Side-chain preferences of a minibinder against a bacterial cupin domain

A phenylalanine on a helical stretch of the target is the landmark of this site, which also takes in neighboring strands bearing leucines and a pair of consecutive glycines. The target was a bacterial cupin type-2 domain-containing protein, and the binder was a helical miniprotein of 67 residues.

Target sequence: MRRSRFADLEPGTHLFSAIVDGSRLYKGGLSFHTPGMVTHDQERPHLEVDQEIFCLLQGEGWIEVDGVREPVQAGDVFVIEPGEDHHLISSETNPLINLWLHAADPN

Starting binder sequence: SEEEREKKREKYLEKVRVVISALVELEDDELARDLLRLIRILLRRGGFPEEEIEIIMDYVEEVVKNQ

In silico complex, binder last:
């Protein structure tokens, strides 16, 4: 897992695609978490075959990657590498809003 | 206070910039509609009056349309 702040990303027209190894951002979604929600809690490990970007728009909580838990908040950006077990954990009082994007494999 | 209102507006404008950055890179029409709705919500939470929100949304939709 790599982490940064959105404000610290290099300015440009391809801000998100510049931090992954994929050719394009082909898929994404918005997740509005409920208080105390744990993503994919019944699917352990939860793995992807491509790189995934988490861009946290609001709230606070934790991210757990391969069993290592770290605090998170709005403005955090993560790149989840293929094969990393990952879960987001929302606080009870200020749940996360996560913009997530998938990068296509390189040619 | 005025300072608190300005800090709140800047905080939510940063969130809006994130969403616009995704909008211009994504090829997903359903998500694009959801992101446009989210921008409006974020501007309201930032304390922008509805007249300013509509002006901003017209500009955003034009930028997205012309990519």
């Amino acid at each position: 897992m790599r982490r940064s702040r959105f404000a610290d990303l290099e300015p440009g027209t391809h801000l998100f695609s510049a931090i992954v190894d994929g050719s394009r951002l082909y898929k994404g979604g918005l997740s509005f978490h409920t208080p105390g929600m744990v993503t994919h809690d019944q699917e352990r490990p939860h793995l992807e075959v491509d790189q995934e970007i988490f861009c946290l728009l609001q709230g606070e909580g934790w991210i757990e990657v391969d069993g290592v838990r770290e605090p998170v908040q709005a403005g955090d950006v993560f790149v989840i590498e293929p094969g990393e077990d990952h879960h987001l954990i929302s606080s009870e009082t200020n749940p996360l809003i996560n913009l997530w994007l998938h990068a296509a494999d390189p040619n | 206070s005025e300072e608190e209102r300005e800090k709140k507006r800047e905080k939510y404008l940063e969130k809006v910039r994130v969403v616009i950055s995704a909008l211009v890179e994504l090829e997903d029409d359903e998500l694009a509609r959801d992101l446009l709705r989210l921008i409006r919500i974020l501007l309201r939470r930032g304390g922008f009056p509805e007249e300013e929100i509509e002006i901003i949304m017209d500009y955003v939709e034009e930028v997205v349309k012309n990519q």

All structures and effects described here came from calculation, and none was measured experimentally. Each round made several substitutions in the binder and compared the variant with the best design so far, called the reference. The first reference was the starting design, which could not be placed on the target with confidence.

Round 1 combined Val18Ile, Ala22Val and Val24Ile and was predicted to be deleterious. All three added hydrophobic bulk to the binder's first helix. Neither the variant nor the starting design had a reliable binding mode, so no contacts could explain the difference, and the substitutions were dropped.

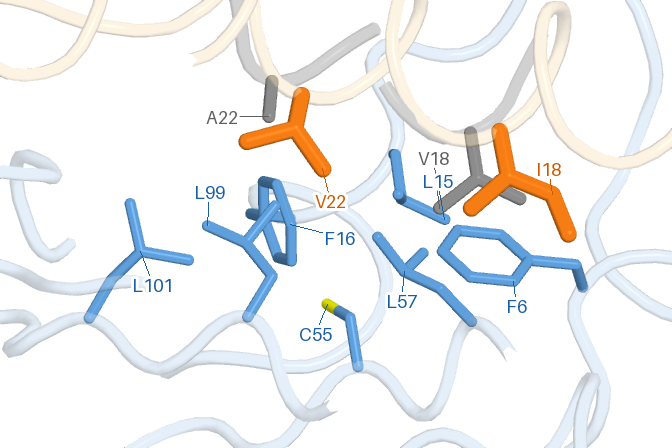
Val18Ile and Ala22Val with target Phe6, Phe16, Leu57 and Leu99, showing old side chains in gray, new ones in orange and target residues in blue. The close-ups each come from a single predicted structure, whose polar contacts are dashed; the text goes by what most predictions agree on, which may be fewer bonds.

In round 2, Tyr12Thr, Val18Ile and Leu35Met were strongly favored by the calculation. A defined complex emerged, with Ile18 of the first helix against target Phe6 and Leu57, and Met35 of the second helix over target Gly29. Thr12 made no persistent contact. Isoleucine suits such a greasy patch, and flexible methionine can lie along the backbone that a glycine leaves exposed. Credit could not be assigned, although Val18Ile had not sufficed with its partners in round 1. This variant became the reference.

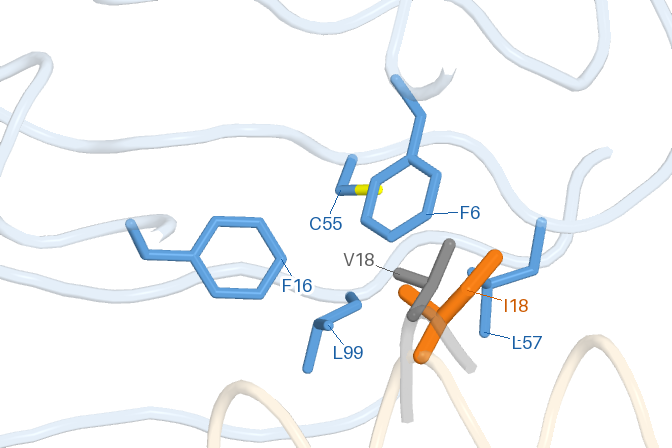
Val18Ile with target Phe6, Phe16 and Leu57.

Lys8Arg, Ala22Val and Ile55Lys, tested in round 3, were predicted to be highly deleterious. The model no longer settled on a complex. Binder Lys8 and Ile55 had made no lasting contact, whereas Ala22 had nestled among target Phe16, Leu99 and Leu101. A branched valine may not fit where a methyl group did, though effects of the other substitutions on the binder's fold were also possible.

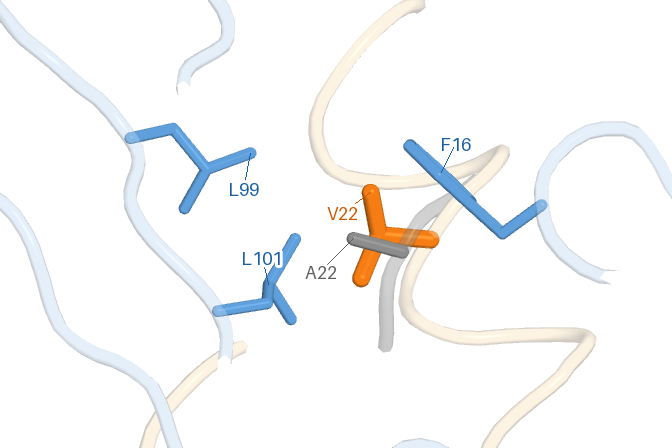
Ala22Val with target Phe16, Leu99 and Leu101.

Round 4 introduced Ala22Phe, Glu25Ser and Ile41Trp, which the calculation strongly disfavored. The binding mode was lost. In the reference, binder Glu25 lay against target His14, Phe16 and Leu25 and hydrogen-bonded to Ser17 and to the backbone of Leu15, Phe16 and Ser17. A carboxylate is well suited to capping backbone amides at the start of a helix, and serine was probably too short to do so here. Large rings also replaced the snug Ala22 and Ile41, which had rested on target Phe32.

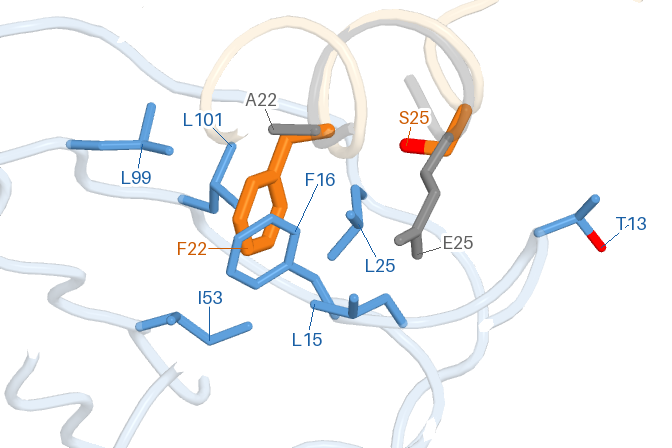
Glu25Ser and Ala22Phe, superposed on the reference pose, with target Leu15, Phe16, Leu99 and Leu101.

For Val19Ile, Glu25Trp and Glu27Arg in round 5, the predicted effect was severely deleterious. No reliable placement remained. Binder Val19 had only grazed target Leu30, Leu57 and Leu99, but tryptophan could not reproduce the hydrogen bonding of Glu25. Glu27, in the binder loop, had lain against target Arg24 and paired its backbone with target Leu25, so an arginine there might have been repelled by like charge.

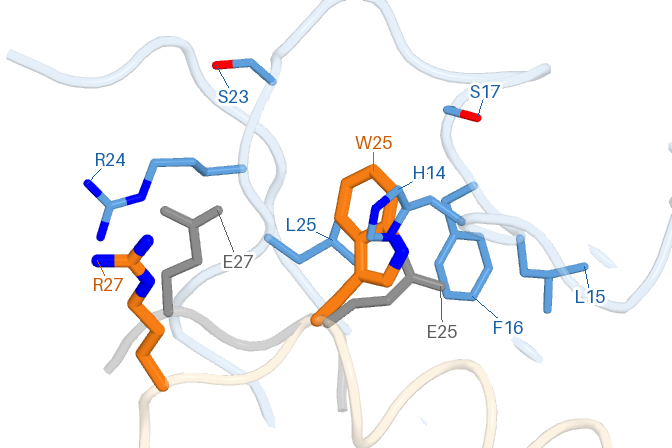
Glu25Trp and Glu27Arg with target Phe16, Ser17, Arg24 and Leu25.

Round 6 brought Arg17Asn, Glu25Arg and Leu42Lys, a set heavily disfavored by the calculation. The complex became uncertain. Binder Arg17 had had no regular partner, but Arg25 offered hydrogen-bond donors where acceptors were apparently needed. Lys42 put a charge in place of a leucine that had covered target Leu30 and Phe32, and either change could have been costly.

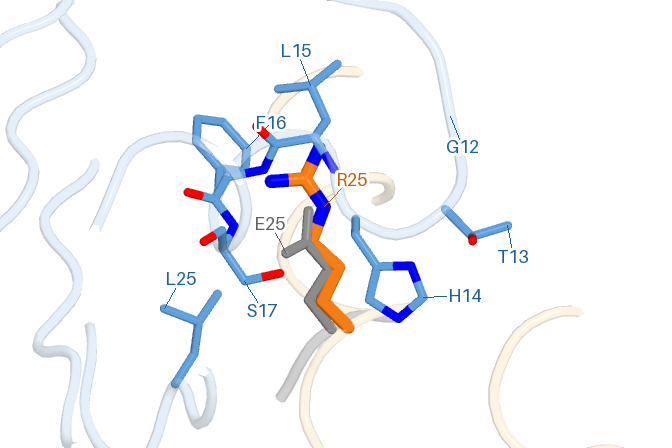
Glu25Arg, overlaid on the reference pose, with target His14, Leu15, Phe16 and Ser17.

The substitutions of round 7, Lys15Gln, Glu25Ile and Leu26Asn, were predicted to be very deleterious. The binder had no well-defined position. Its Lys15 had run along target Leu57 and Gln58, hydrogen-bonding to the latter, and its Leu26 had touched target Leu25. Isoleucine at binder position 25 had no side-chain polar group for the target backbone, while asparagine made the loop contact less hydrophobic.

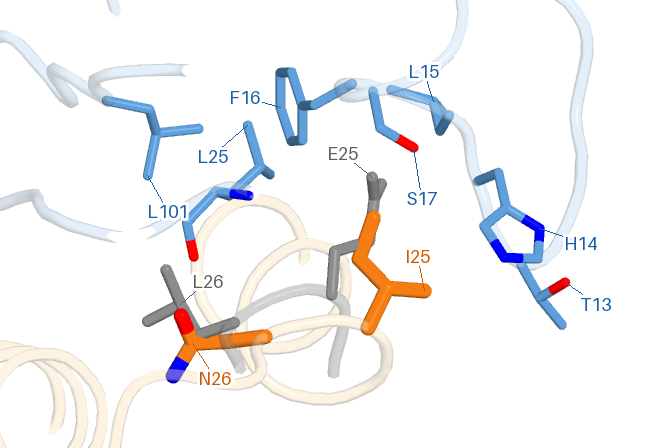
Glu25Ile and Leu26Asn, superposed on the reference pose, with target Phe16, Ser17 and Leu25.

Round 8 paired Glu25Ile with Lys15Leu and Leu26Arg, and the calculation disfavored them by a wide margin. Again no dependable complex formed. Leu15 could not hydrogen-bond to target Gln58, and Arg26 put a charge at a nonpolar contact. Glu25Ile, shared with the previous round, was a natural suspect, although its neighbors could also have contributed.

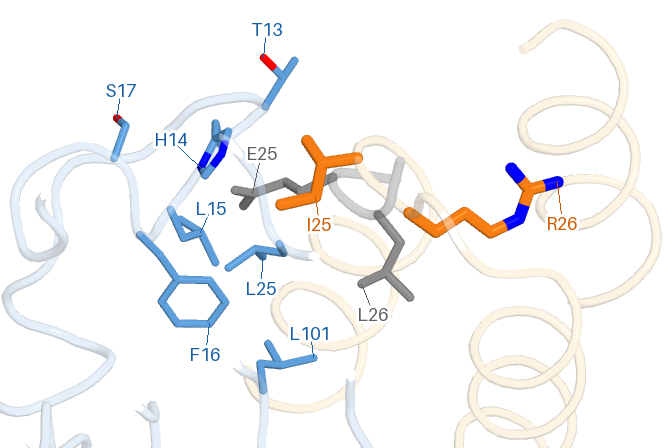
Glu25Ile and Leu26Arg with target Leu15, Phe16, Ser17 and Leu25.

In round 9, Ser21Glu, Ala22Thr and Arg45Lys were predicted to be strongly deleterious. The docking became unreliable even with Glu25 intact. Binder Ser21 had just brushed target Phe16, and Arg45 had leaned on target Phe32. Threonine brought a branch and a hydroxyl into the hydrophobic niche of Ala22, which fitted the idea that space there was tight.

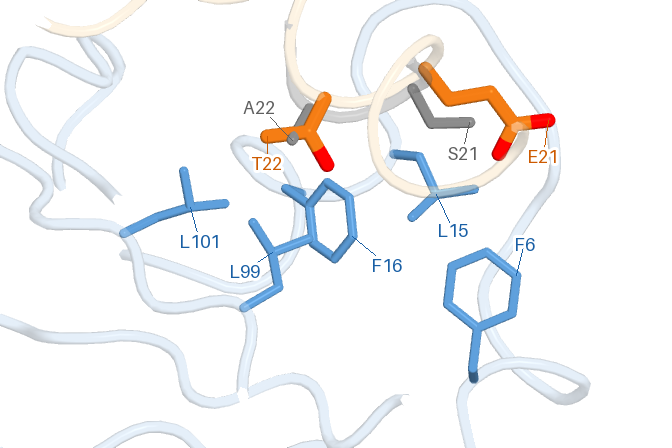
Ala22Thr and Ser21Glu, overlaid on the reference pose, with target Phe16, Leu99 and Leu101.

Round 10 made Ile20Val, Leu31Phe and Gln67Asn, together predicted to be highly beneficial. Binder positions 20 and 67 had no sustained target contact before or after. Phe31, in the second helix, lay against target Lys27 as the leucine had, perhaps offering a broader surface to the lysine's aliphatic stem. Nearby, binder Leu26 moved from target Leu25 to Tyr26 and Lys27, and Met35 added target Gly28. Phe31 was the most plausible cause, but it was not tested alone. All three substitutions were carried into the new reference.

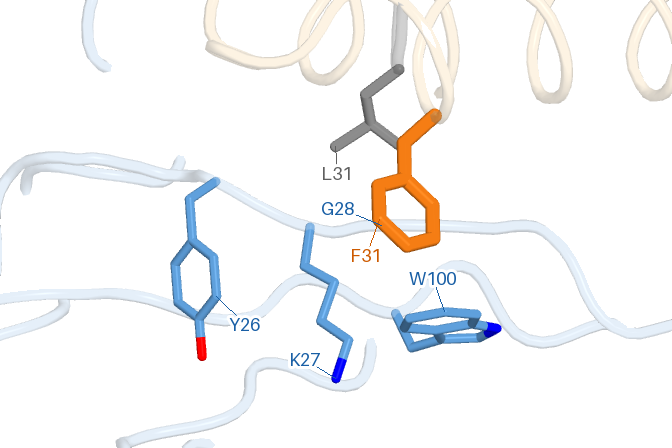
Leu31Phe with target Tyr26, Lys27 and Gly28.

Phe31Thr, Met35Trp and Leu38Tyr followed in round 11 and were disfavored by the calculation. The complex persisted, but Thr31 no longer reached target Lys27. Trp35 kept the methionine's contacts with target Gly28, Gly29 and Leu99 and added Leu101, while Tyr38 kept target Leu30 and added Gly29. The extra contacts may have failed to offset the loss of Phe31, or the rings may themselves have fitted poorly.

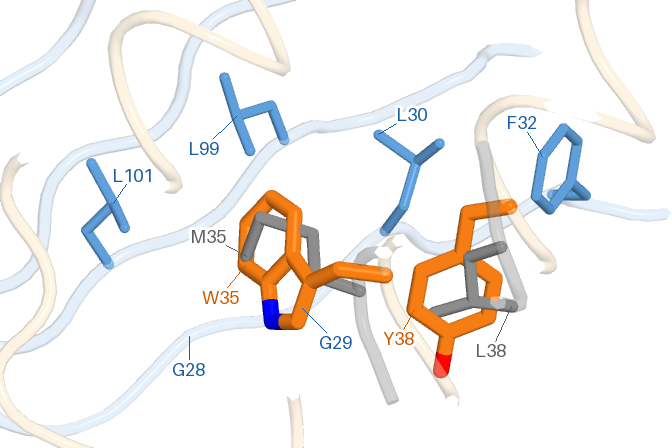
Met35Trp and Leu38Tyr with target Gly28, Gly29, Leu30 and Leu101.

Round 12 tested Glu25Ala, Asp28Gln and Met35Ile, for a strongly deleterious prediction. No trustworthy pose survived. Binder Asp28 had only skimmed target Tyr26, whereas alanine removed the hydrogen-bonding side chain of Glu25. Isoleucine, branched close to its backbone, may also have lain less easily than Met35 across the target glycines.

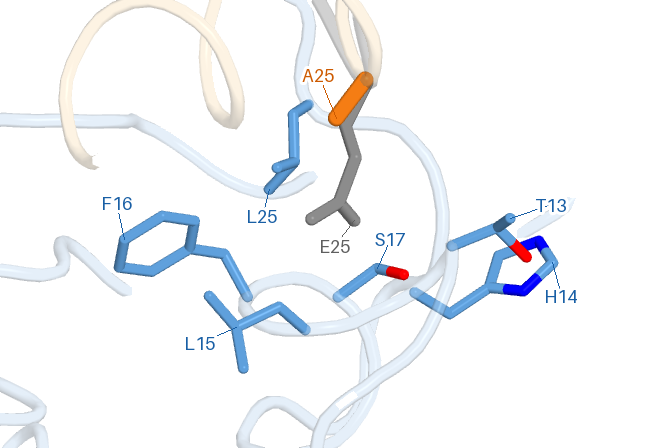
Glu25Ala, superposed on the reference pose, with target His14, Leu15, Phe16 and Ser17.

The calculation judged Lys15Arg, Met35Ser and Leu38Phe, in round 13, to be deleterious. Arg15 hydrogen-bonded to the backbone of target Leu57 but gave up Gln58. Ser35 left the glycines and only grazed target Leu30, while Phe38 extended from target Leu30 to Phe32, Leu57 and Ile97. Elsewhere, binder Ile18, Ser21 and Leu26 gained target Cys55, Phe16 and Leu25, respectively, but Val19 lost target Leu30 and Glu27 lost the salt bridge it made with target Arg24 in the reference. The binder seemed to have shifted, trading away contacts that the new ones did not repay.

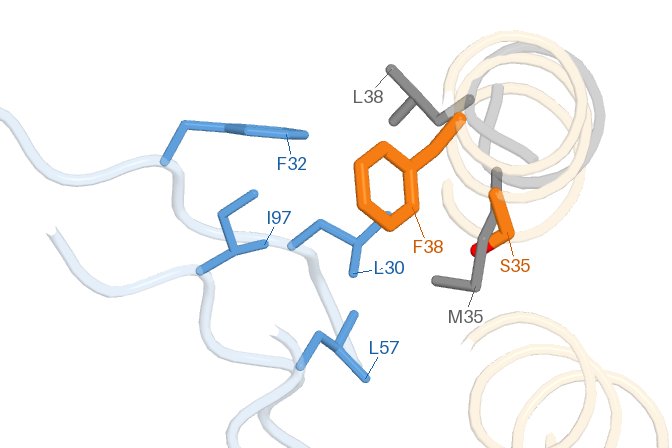
Leu38Phe and Met35Ser, with the reference binder overlaid on the new pose, beside target Leu30, Phe32, Leu57 and Ile97.

Round 14 combined Glu25Gln, Met35Arg and Leu38Glu and was strongly disfavored. Here the binder stayed docked. Gln25 retained hydrogen bonds to target Phe16 and Ser17, exchanging the backbone of Leu15 for that of Thr13. Arg35 bonded to the backbone of target Gly28 but lost Leu99, and Glu38 bonded to the backbone of target Leu30. Binder Leu26 also swapped target Tyr26 for Leu25. The new hydrogen bonds probably did not compensate for burying charges against a largely nonpolar sheet, and neutral glutamine may have been a weaker cap.

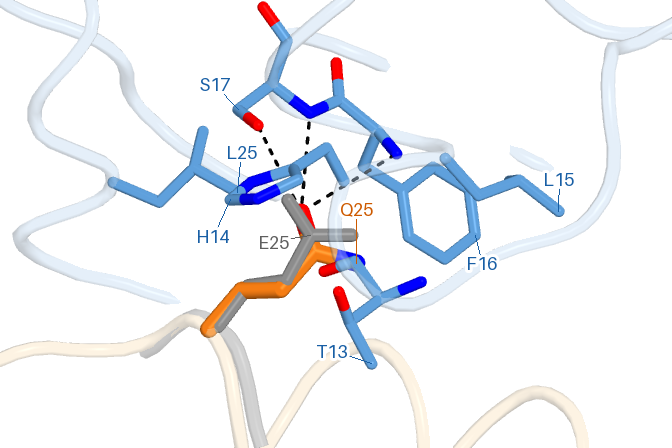
Glu25Gln with target Thr13, Leu15, Phe16 and Ser17.

With Glu25Met, Ile41Thr and Arg45Trp, round 15 was predicted to be severely deleterious. The binding mode could no longer be defined. Methionine had roughly the reach of glutamate without its oxygens, suggesting that length alone was insufficient. The other substitutions altered binder side chains that had both rested on target Phe32, so the causes were entangled.

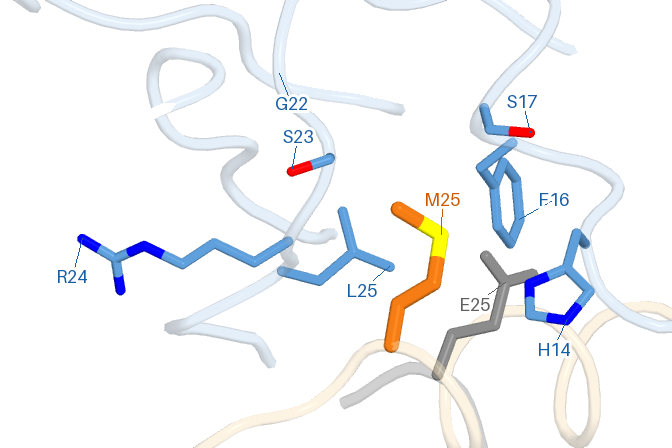
Glu25Met with target His14, Phe16, Ser17 and Leu25.

In round 16, Lys15Pro, Phe31Tyr and Leu38Ile were heavily disfavored by the calculation. The model gave no convincing complex. Proline removed the side chain that had bonded to target Gln58 and probably distorted the binder's first helix. The added hydroxyl beside target Lys27 and the altered branching over target Leu30 were subtler changes that could not be assessed separately.

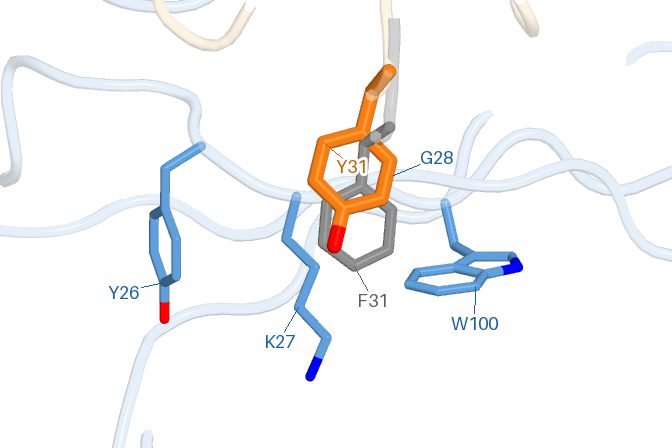
Phe31Tyr with target Tyr26, Lys27 and Gly28.

Ala22Pro, Phe31Tyr and Leu38Gln made up round 17, and their predicted effect was very deleterious. The binder's placement dissolved. Proline could have kinked the helix just where it met target Phe16, Leu99 and Leu101, and glutamine made the contact with target Leu30 polar. Tyr31 had now appeared twice alongside a proline, so its own effect remained unknown.

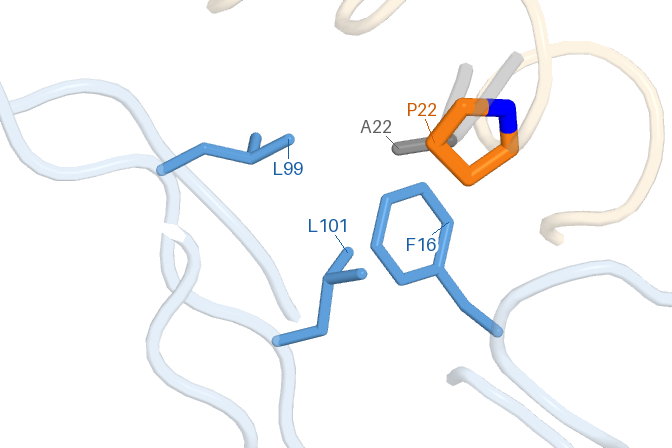
Ala22Pro, superposed on the reference pose, with target Phe16, Leu99 and Leu101.

Round 18 introduced Ile18Leu, Glu27Ala and Arg45Leu, which were strongly disfavored. The complex held, but Leu18 exchanged target Leu57 for Phe16 while keeping Phe6. Ala27 lost both the salt bridge to target Arg24 and the backbone hydrogen bond to target Leu25, and Leu45 no longer engaged target Phe32. Binder Lys15 also lost its packing against target Gln58, and Met35 its contact with target Gly28, although Leu26 gained target Leu25. The interface appeared to have loosened at several edges at once.

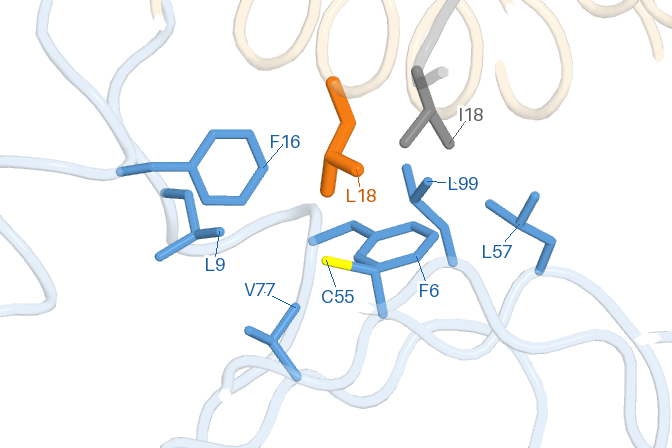
Ile18Leu with target Phe6, Phe16 and Leu57.

The best design overall was that of round 10, carrying Tyr12Thr, Val18Ile, Ile20Val, Leu31Phe, Leu35Met and Gln67Asn. It was strongly favored over the starting design, and its interface was predicted with confidence.

Final binder sequence: SEEEREKKREKTLEKVRIVVSALVELEDDEFARDMLRLIRILLRRGGFPEEEIEIIMDYVEEVVKNN

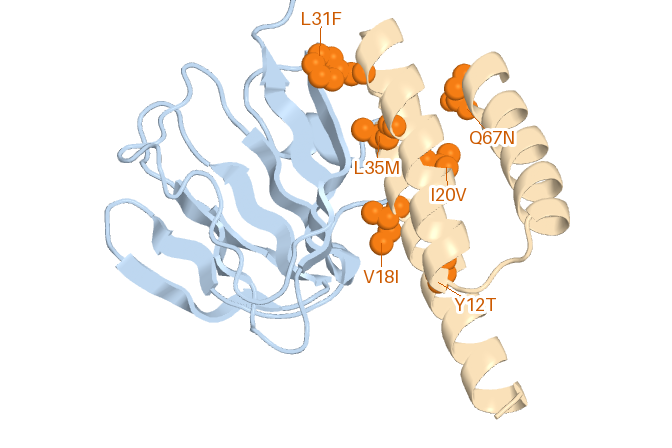
The final complex, with the target in pale blue, the binder in pale orange and side chains that differ from the start as orange spheres.

Because substitutions always came in groups, the preferences at individual positions are inferences. On the binder's first helix, the predictions favor glutamate at 25 to hydrogen-bond with the target's Leu15 to Ser17 stretch, and a small alanine at 22 among target Phe16, Leu99 and Leu101. Every variant that replaced either was disfavored, and of those replacements only glutamine at 25 appeared in a defined complex. Ile18 and Val19 supply aliphatic contact with target Phe6, Leu57 and Leu30, and Lys15 reaches target Gln58.

In the binder loop, the predictions favor hydrophobic Leu26 against target Tyr26 and Lys27, and acidic Glu27 opposite target Arg24. On the second helix they favor phenylalanine at 31 against target Lys27, flexible methionine at 35 over the target glycines, and aliphatic residues at 38, 41 and 42 covering target Leu30 and Phe32, flanked by the long side chain of Arg45. They argue against bulk or branching at 22, loss of the carboxylates at 25 and 27, prolines in the first helix, and charges at 35, 38 or 42. Larger rings at 35 and 38 added contacts, but never in a design predicted to be better.